Target, the transcriptional regulator MraZ from Alphaproteobacteria: MSDYFISCALNAIDGKNRLSIPADYRQVIFARTATKDLRLAPSRNATCLVGFDRDRPDQLMADHRARFASENSRERDRDATQIFSGMVPLTIDDAGRVVLPPVLKRLRKIEGHAFFIGLGDYFEIWDPWVYLATDDADEVALETLREELLARKLPIDGPPA

Starting nanobody: QVQLVESGGGLVQTGDSLRLSCAASGRTDIIAGMGWFRQAPGKERELVAAIKFVNSKTYYADFAKGRFTISRDNAKNMLYLRMSSLKPEDTAVYYCAATRSFGRPVNAERYDYWGQGTQVTVSS

Modelled complex:
């Protein structure tokens, strides 16, 4: 069995900002770290959050060092800021949920629902309607999200009022 | 499953304005975008304007920019095309179309449902 984040899921965010992490994603996190600890950060590449296990920052730091041969540059520090300063540590509770920090929701326009996309080493969390509005979105993921929204009787032409 | 009915076409003079309407009915809950296309005799069907529903982003062909405006009344399932400063080269059959696709709604191949078309003729 691979230790990779795969597949998509759509979960509601409740009135206390609690969000269920998909069961198979929780299994990956535990397989990698033997903890229920995860990290969420705003994506550098899209209007979404990225999520991963507590050990992935070591790899991100190694990649950062590989990009910058010289030390103590403004470019190096700016790159590190974009990677690390917005990262929030979270712990998955016994019910399989996290409390999603309001600042992260605001920064990525996430309201009442979260759409998870596995990218192997990490995953993304999108507001469903932000994802549907993205012109370059993956067609398989788009069709998955359409079916999930319709099954829950949620509109595809914009978030519910 | 989706029916589209255009209205508002006709014969007008160069420089006139005209508003086309399109009524959508049936399974409108599956529509992700709508657009107007036109086809002049001997030419291929071409985009005039389109709207992506989820973010209300509009797309216009170059010939339409500054002269034509697409709009939507979601509550009534109506799509409109207001055309101003009409020219003889705007003479064509205008089609309302709807797509289930979330991609850019600029290619006719993405559209699943088509109206019967309404003739617009612009005289000199």
């Amino acid at each position: 069995m691979s230790d990779y984040f795969i597949s998509c899921a759509l979960n509601a965010i409740d009135g206390k900002n609690r969000l269920s992490i998909p069961a198979d994603y929780r299994q990956v996190i535990f397989a990698r770290t033997a903890t229920k600890d995860l990290r969420l950060a705003p994506s550098r590449n899209a209007t979404c959050l990225v999520g991963f296990d507590r050990d992935r920052p070591d790899q991100l730091m190694a990649d950062h060092r590989a990009r910058f041969a010289s030390e103590n540059s403004r470019e190096r520090d700016r790159d590190a800021t974009q990677i690390f300063s917005g990262m929030v540590p979270l712990t998955i509770d016994d019910a399989g949920r996290v409390v999603l920090p309001p600042v992260l929701k605001r920064l990525r326009k996430i309201e009442g629902h979260a759409f998870f996309i596995g990218l192997g080493d990490y995953f993304e969390i999108w507001d469903p309607w932000v994802y549907l509005a993205t012109d370059d979105a993956d067609e398989v993921a788009l069709e998955t999200l359409r079916e999930e929204l319709l099954a829950r009787k949620l509109p595809i032409d914009g978030p519910p009022a | 499953q989706v029916q589209l009915v255009e209205s508002g076409g006709g014969l007008v003079q160069t420089g006139d304005s005209l508003r086309l309407s399109c009524a959508a009915s049936g399974r409108t809950d599956i529509i992700a975008g709508m657009g107007w296309f036109r086809q002049a005799p001997g030419k291929e069907r071409e985009l005039v304007a389109a709207i992506k529903f989820v973010n209300s982003k509009t797309y216009y062909a170059d010939f339409a920019k500054g002269r034509f405006t697409i709009s939507r009344d979601n509550a009534k399932n109506m799509l409109y095309l207001r055309m101003s400063s009409l020219k003889p080269e705007d003479t064509a059959v205008y089609y309302c179309a709807a797509t289930r696709s979330f991609g850019r709604p600029v290619n006719a191949e993405r559209y699943d449902y088509w109206g019967q078309g309404t003739q617009v003729t612009v005289s000199s």

The site combines helical residues of the target (Trp129, Leu132, Ala133, Glu139, Leu142, Glu143, Arg146, Leu150) with loops at 134–137 and 156–158. Numbering is sequential along each chain, not by an antibody scheme; residues from 129 upward are the target's, and lower numbers are the nanobody's. All structures and outcomes here are model predictions, not experimental findings.

Initially, CDR2 lies against Ala133, Asp135 and Asp157, framework Arg72 forms a salt bridge with Asp157, and CDR3 reaches Arg146 and nearby hydrophobic residues. Each round mutates the parent sequence, the best design up to that point.

Round 1 changes isoleucine 31 to tryptophan in CDR1, and valine 54 to leucine, asparagine 55 to tyrosine and lysine 57 to arginine in CDR2. Val54 nestles among Trp129, Leu132, Ala133 and Asp157, Asn55 rests on Ala133, and Ile31 and Lys57 graze Ile156 and Asp135, respectively. Predicted binding is judged far worse than for the parent sequence. No reliable binding mode emerges; four larger side chains may crowd the interface.

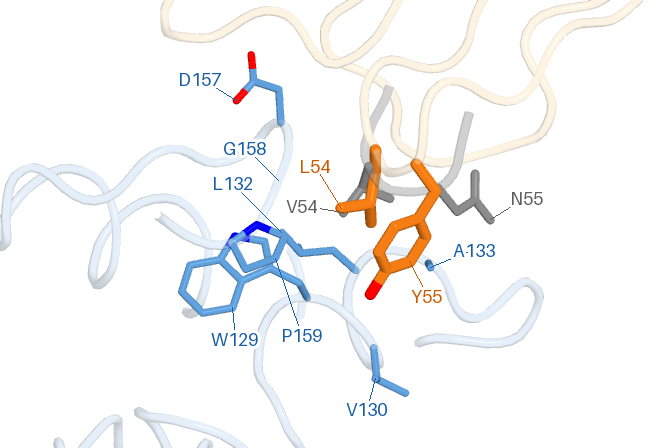
Valine 54 to leucine and asparagine 55 to tyrosine near Trp129, Leu132 and Ala133, with old side chains gray, new ones orange and target residues blue. Only one of the repeated predictions is pictured each time, with dashes for its possible hydrogen bonds; the text follows the consensus of the predictions, so the two can differ.

Round 2 changes lysine 52 to leucine, asparagine 55 to glutamine, tyrosine 59 to phenylalanine and arginine 104 to lysine. In CDR2, Lys52 hydrogen-bonds to the Ala133 backbone and pairs with Asp135, while Asn55 contacts Ala133. Tyr59 and CDR3 Arg104 only brush Asp135. The modelled hold becomes far looser. Only Gln55 keeps its contact, and the loss of the Lys52 amine is a likely cause, since leucine can replace neither polar interaction.

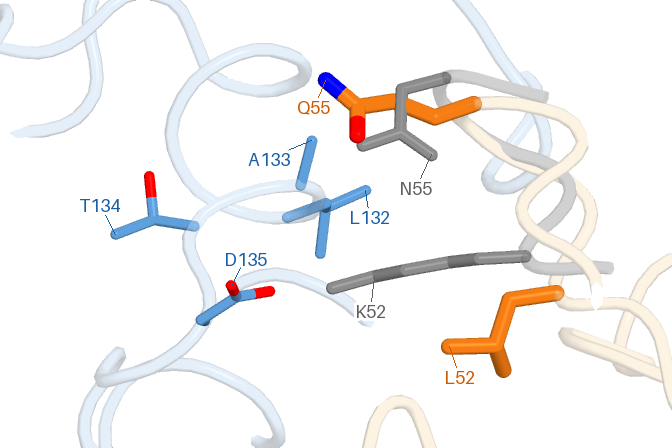
Lysine 52 to leucine and asparagine 55 to glutamine beside Ala133 and Asp135.

Round 3 changes lysine 57 to isoleucine, tyrosine 59 to leucine, phenylalanine 102 to tryptophan and arginine 110 to glutamate. The first two skim Asp135. In CDR3, Phe102 lies against Leu132, Leu142, Arg146 and Ile156, and Arg110 has no stable partner. The computed verdict is severe impairment. The variant cannot be placed with confidence. Tryptophan may fit poorly, or the loss of positive charge may disfavor this acidic site.

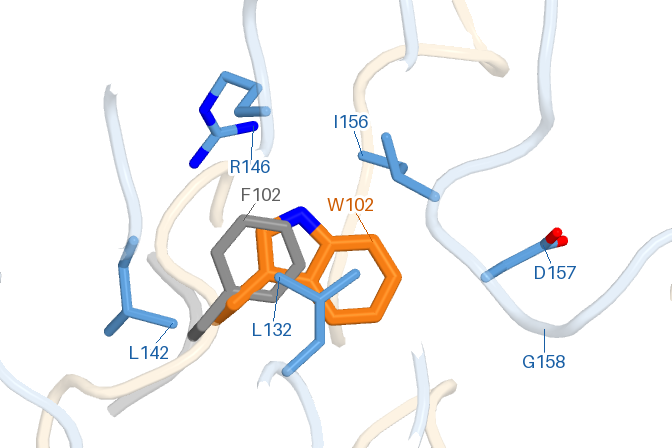
Phenylalanine 102 to tryptophan, overlaid on the parent's pose, near Leu132, Leu142, Arg146 and Ile156.

Round 4 changes isoleucine 30 to valine, phenylalanine 53 to leucine, serine 101 to glycine and asparagine 107 to aspartate. CDR1 Ile30 grazes Arg146 and Ile156, CDR2 Phe53 rests on Asp157, CDR3 Ser101 brushes Arg146, and Asn107 has no stable contact. The variant is predicted to bind about as well as the parent sequence. The new residues keep the same contacts, which may explain the tie, although Arg100 now sits near the like-charged Arg146.

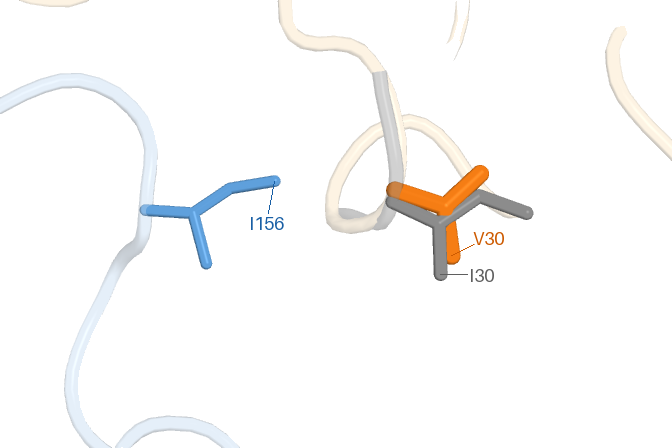
Isoleucine 30 to valine beside Ile156.

Round 5 changes isoleucine 31 to threonine, alanine 32 to leucine, serine 101 to tyrosine and phenylalanine 102 to leucine. The CDR1 pair skims Ile156, Ser101 skims Arg146, and Phe102 covers the patch around Leu132 and Leu142. These mutations yield a far looser predicted binder. With no dependable complex to inspect, the cause is unresolved, though reshaping two loops together may spoil their fit.

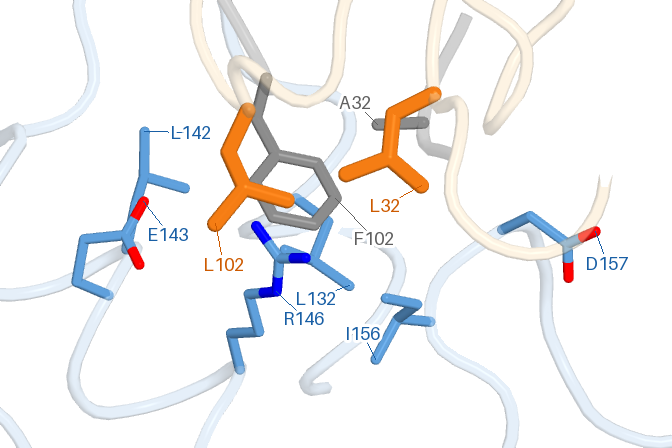
Phenylalanine 102 to leucine and alanine 32 to leucine near Leu132, Leu142, Arg146 and Ile156.

Round 6 changes aspartate 29 to glutamate, at a CDR1 position in slight contact with Ile156. Computed binding is judged roughly equivalent, and the parent sequence is retained. Glu29 also brushes Leu150, but an extra methylene at the rim probably buries too little to matter.

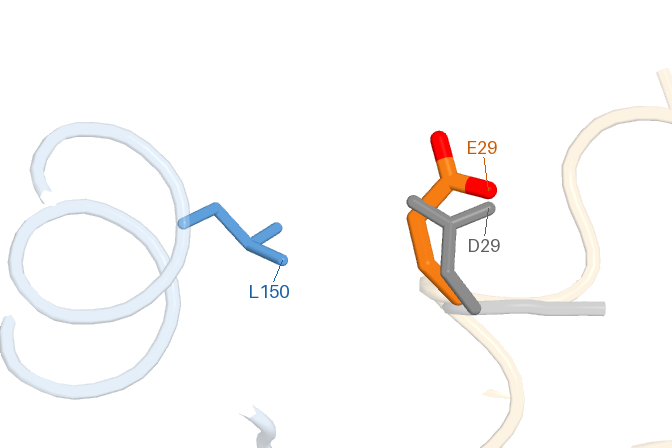
Aspartate 29 to glutamate near Leu150.

Round 7 changes isoleucine 30 to arginine and valine 54 to leucine. Ile30 grazes Arg146 and Ile156, and Val54 occupies the recess by Trp129. The predicted hold is much looser, and no credible pose is found. Leu54 has now appeared in two such variants, suggesting limited room, but Arg30 could also be repelled by Arg146.

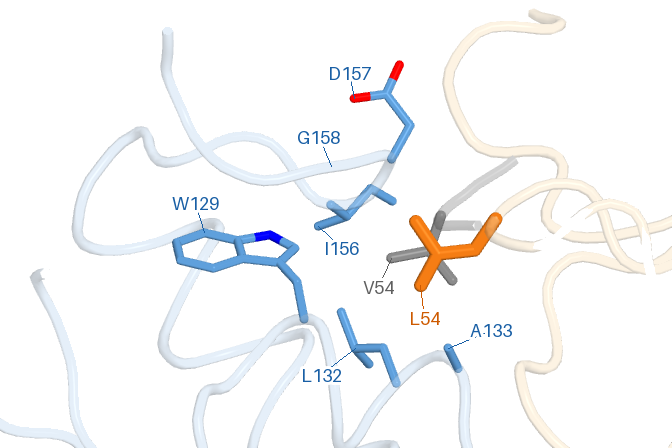
Valine 54 to leucine among Trp129, Leu132, Ala133 and Asp157.

Round 8 changes phenylalanine 53 to leucine, tyrosine 59 to lysine, arginine 100 to asparagine and arginine 110 to histidine. Phe53 meets Asp157, Tyr59 skims Asp135, the Arg100 backbone hydrogen-bonds to Arg146, and Arg110 has no settled partner. The modelled verdict is marked impairment, with the binding mode uncertain. Leu53 was tolerated in round 4, so the other mutations or the combination are more likely responsible.

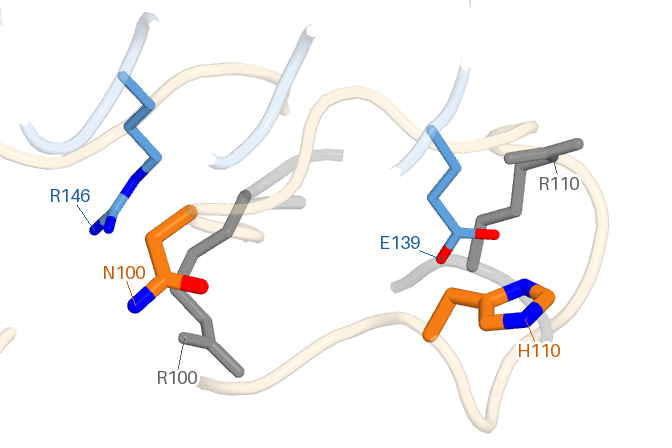
Arginine 100 to asparagine and arginine 110 to histidine near Glu139 and Arg146.

Round 9 changes isoleucine 31 to valine, phenylalanine 53 to tyrosine, valine 54 to alanine and arginine 104 to lysine. Ile31 and Arg104 lightly contact Ile156 and Asp135, respectively, Phe53 lies on Asp157, and Val54 fills its recess. The variant is expected to bind worse. Ala54 no longer reaches Trp129 or Asp157, while the other three keep their contacts. An underfilled recess plausibly outweighs a new hydrogen bond from Asn55 to the Ala133 backbone.

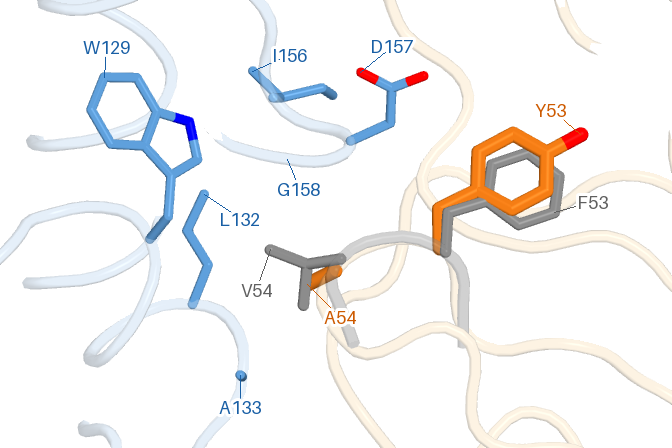
Valine 54 to alanine and phenylalanine 53 to tyrosine near Trp129, Leu132, Ala133 and Asp157.

Round 10 changes phenylalanine 53 to threonine, at the contact with Asp157. This single mutation yields a far looser predicted binder. Thr53 scarcely reaches Asp157, suggesting that a small, polar, β-branched residue cannot supply the packing surface needed here.

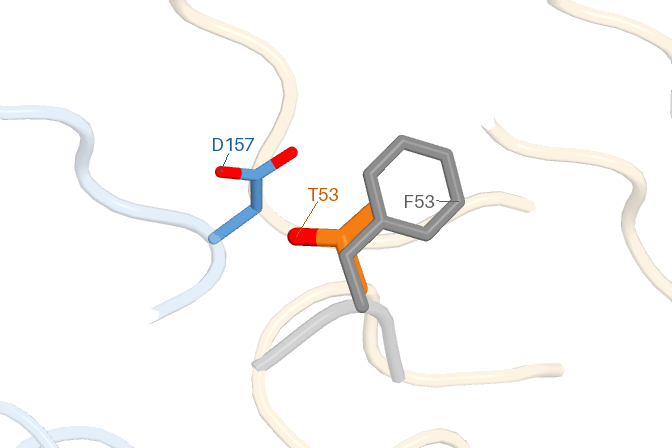
Phenylalanine 53 to threonine beside Asp157.

Round 11 changes isoleucine 30 to tyrosine and phenylalanine 53 to tryptophan. Ile30 brushes Arg146 and Ile156, and Phe53 sits against Asp157. Modelled binding is judged worse. Tyr30 gains contact with Leu150 and a backbone hydrogen bond to Arg146, and Trp53 still meets Asp157, but the Arg72–Asp157 salt bridge disappears. The larger ring may disturb that pairing.

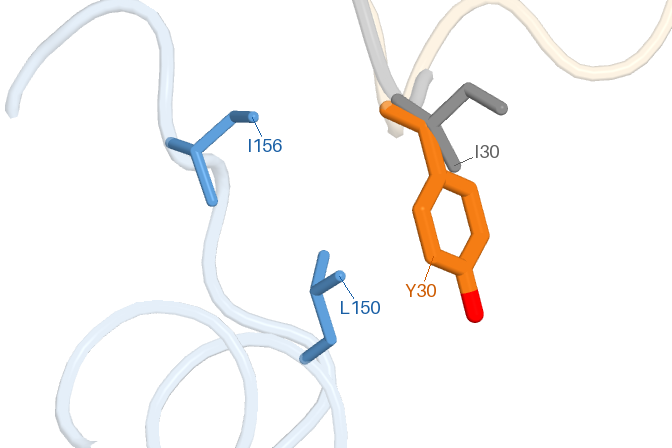
Isoleucine 30 to tyrosine near Leu150 and Ile156.

Round 12 changes glycine 103 to lysine, at a CDR3 position without stable target contact. The computed hold tightens, and the variant becomes the parent sequence. Lys103 hydrogen-bonds to the Ala137 backbone. Its long side chain reaches a loop that glycine did not, and its charge probably suits the neighboring Asp135 and Glu139.

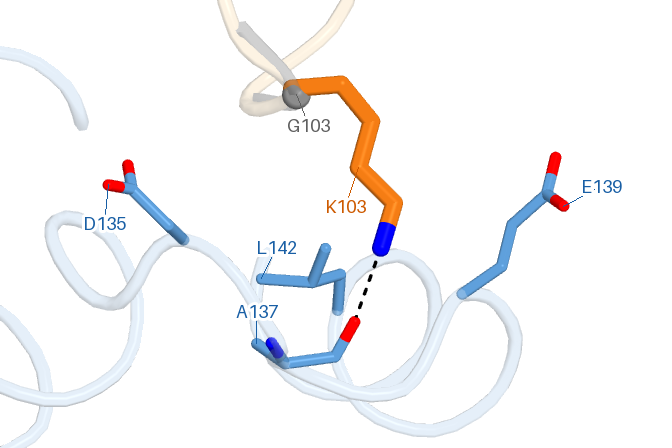
Glycine 103 to lysine near Asp135, Ala137 and Glu139.

Round 13 changes arginine 100 to leucine, arginine 104 to asparagine, valine 106 to threonine and asparagine 107 to aspartate, all in CDR3. Arg100 bonds to Arg146 through its backbone but brings two positive charges close together. Arg104 skims Asp135, and the others have no lasting contact. The predicted verdict is improvement, and all four are carried forward. Leu100 keeps the hydrogen bond without the repulsion, a likely though not isolated benefit. The other three make no stable contact, and Lys52 loses a bond to the Leu132 backbone present in this parent.

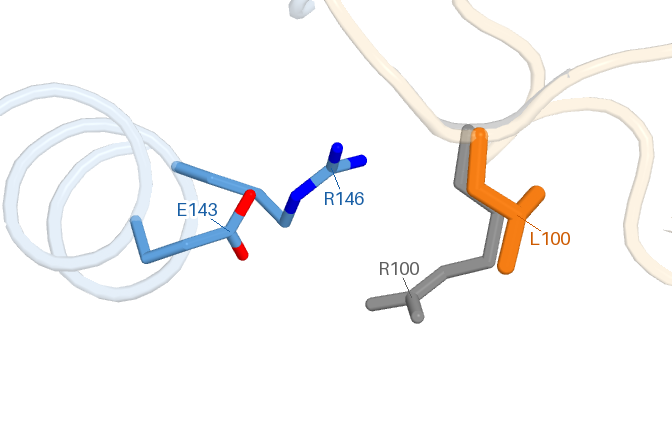
Arginine 100 to leucine beside Glu143 and Arg146.

Round 14 changes phenylalanine 53 to isoleucine, where the ring rests on Asp157. The variant is predicted to bind worse. Ile53 keeps that contact and Lys57 gains a salt bridge with Asp135, but Arg72 again loses Asp157. Since leucine was tolerated in round 4, side-chain shape may matter as well as hydrophobicity.

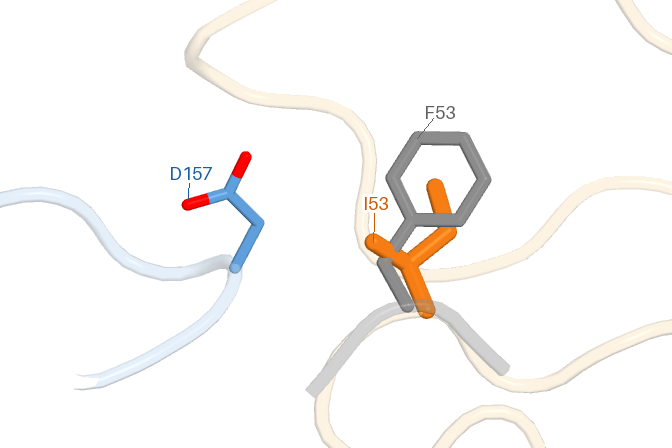
Phenylalanine 53 to isoleucine beside Asp157.

Round 15 changes threonine 99 to isoleucine and serine 101 to leucine in CDR3. Thr99 has no stable contact, and Ser101 grazes Arg146. The pair yields a tighter predicted binder and is carried forward. Ile99 stays off the target, while Leu101 settles against Glu139, Leu142 and Glu143, making it the likelier contributor; glutamate methylenes offer a nonpolar surface. Phe102 gives up Leu132, Leu142 and Arg146, but Lys52 regains the Leu132 backbone, and Lys57 and Tyr59 engage Asp135.

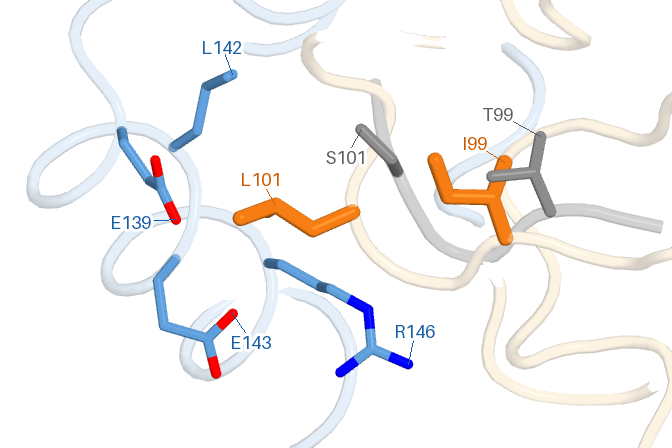
Serine 101 to leucine and threonine 99 to isoleucine near Glu139, Leu142, Glu143 and Arg146.

Round 16 changes lysine 52 to arginine and phenylalanine 53 to leucine. Lys52 bonds to the Leu132 and Ala133 backbones and pairs with Asp135, and Phe53 contacts Asp157. Computed binding is judged worse. Leu53 keeps its contact and Arg52 retains Ala133 and Asp135, but the Leu132 bond is lost, as is a backbone hydrogen bond from Ile30 to Arg146 in this parent. The broad guanidinium may fit less well than a compact amine.

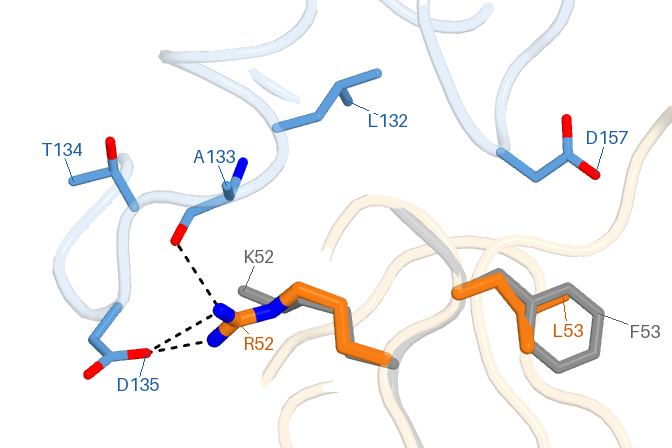
Lysine 52 to arginine and phenylalanine 53 to leucine near Leu132, Ala133, Asp135 and Asp157.

The best design is the round 15 variant, carrying Ile99, Leu100, Leu101, Lys103, Asn104, Thr106 and Asp107. It has a confidently modelled interface and is predicted to bind far better than the starting nanobody.

Final sequence: QVQLVESGGGLVQTGDSLRLSCAASGRTDIIAGMGWFRQAPGKERELVAAIKFVNSKTYYADFAKGRFTISRDNAKNMLYLRMSSLKPEDTAVYYCAAILLFKNPTDAERYDYWGQGTQVTVSS

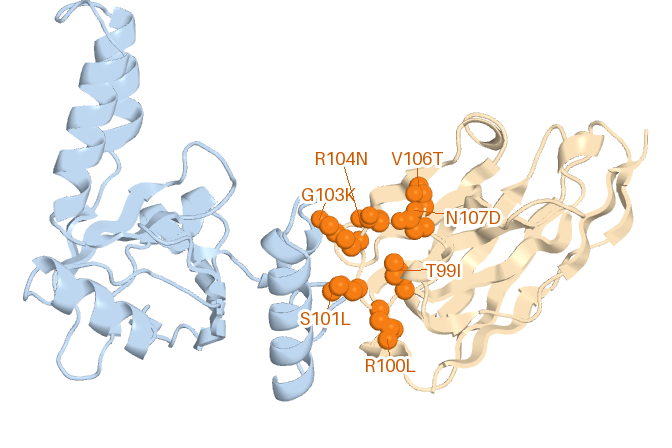
The final complex, with the target pale blue, the nanobody pale orange and side chains that differ from the start as orange spheres.

The predictions favor a conserved CDR2, with lysine at 52 for the target's backbone carbonyls and Asp135, phenylalanine at 53 against Asp157, and valine at 54 in the Trp129 recess. They favor basic or hydrogen-bonding partners for the acidic surface: Lys57 and Tyr59 at Asp135, Arg72 at Asp157, Lys103 at the Ala137 backbone and Arg110 at Glu139. Along the Glu139–Leu150 stretch, they favor aliphatic side chains at 30, 100 and 101, with the backbones of 30 and 100 bonding to Arg146. They disfavor threonine or isoleucine at 53 and, on less direct evidence, replacing Lys52, resizing Val54, breaking the Arg72 salt bridge or placing positive charge beside Arg146.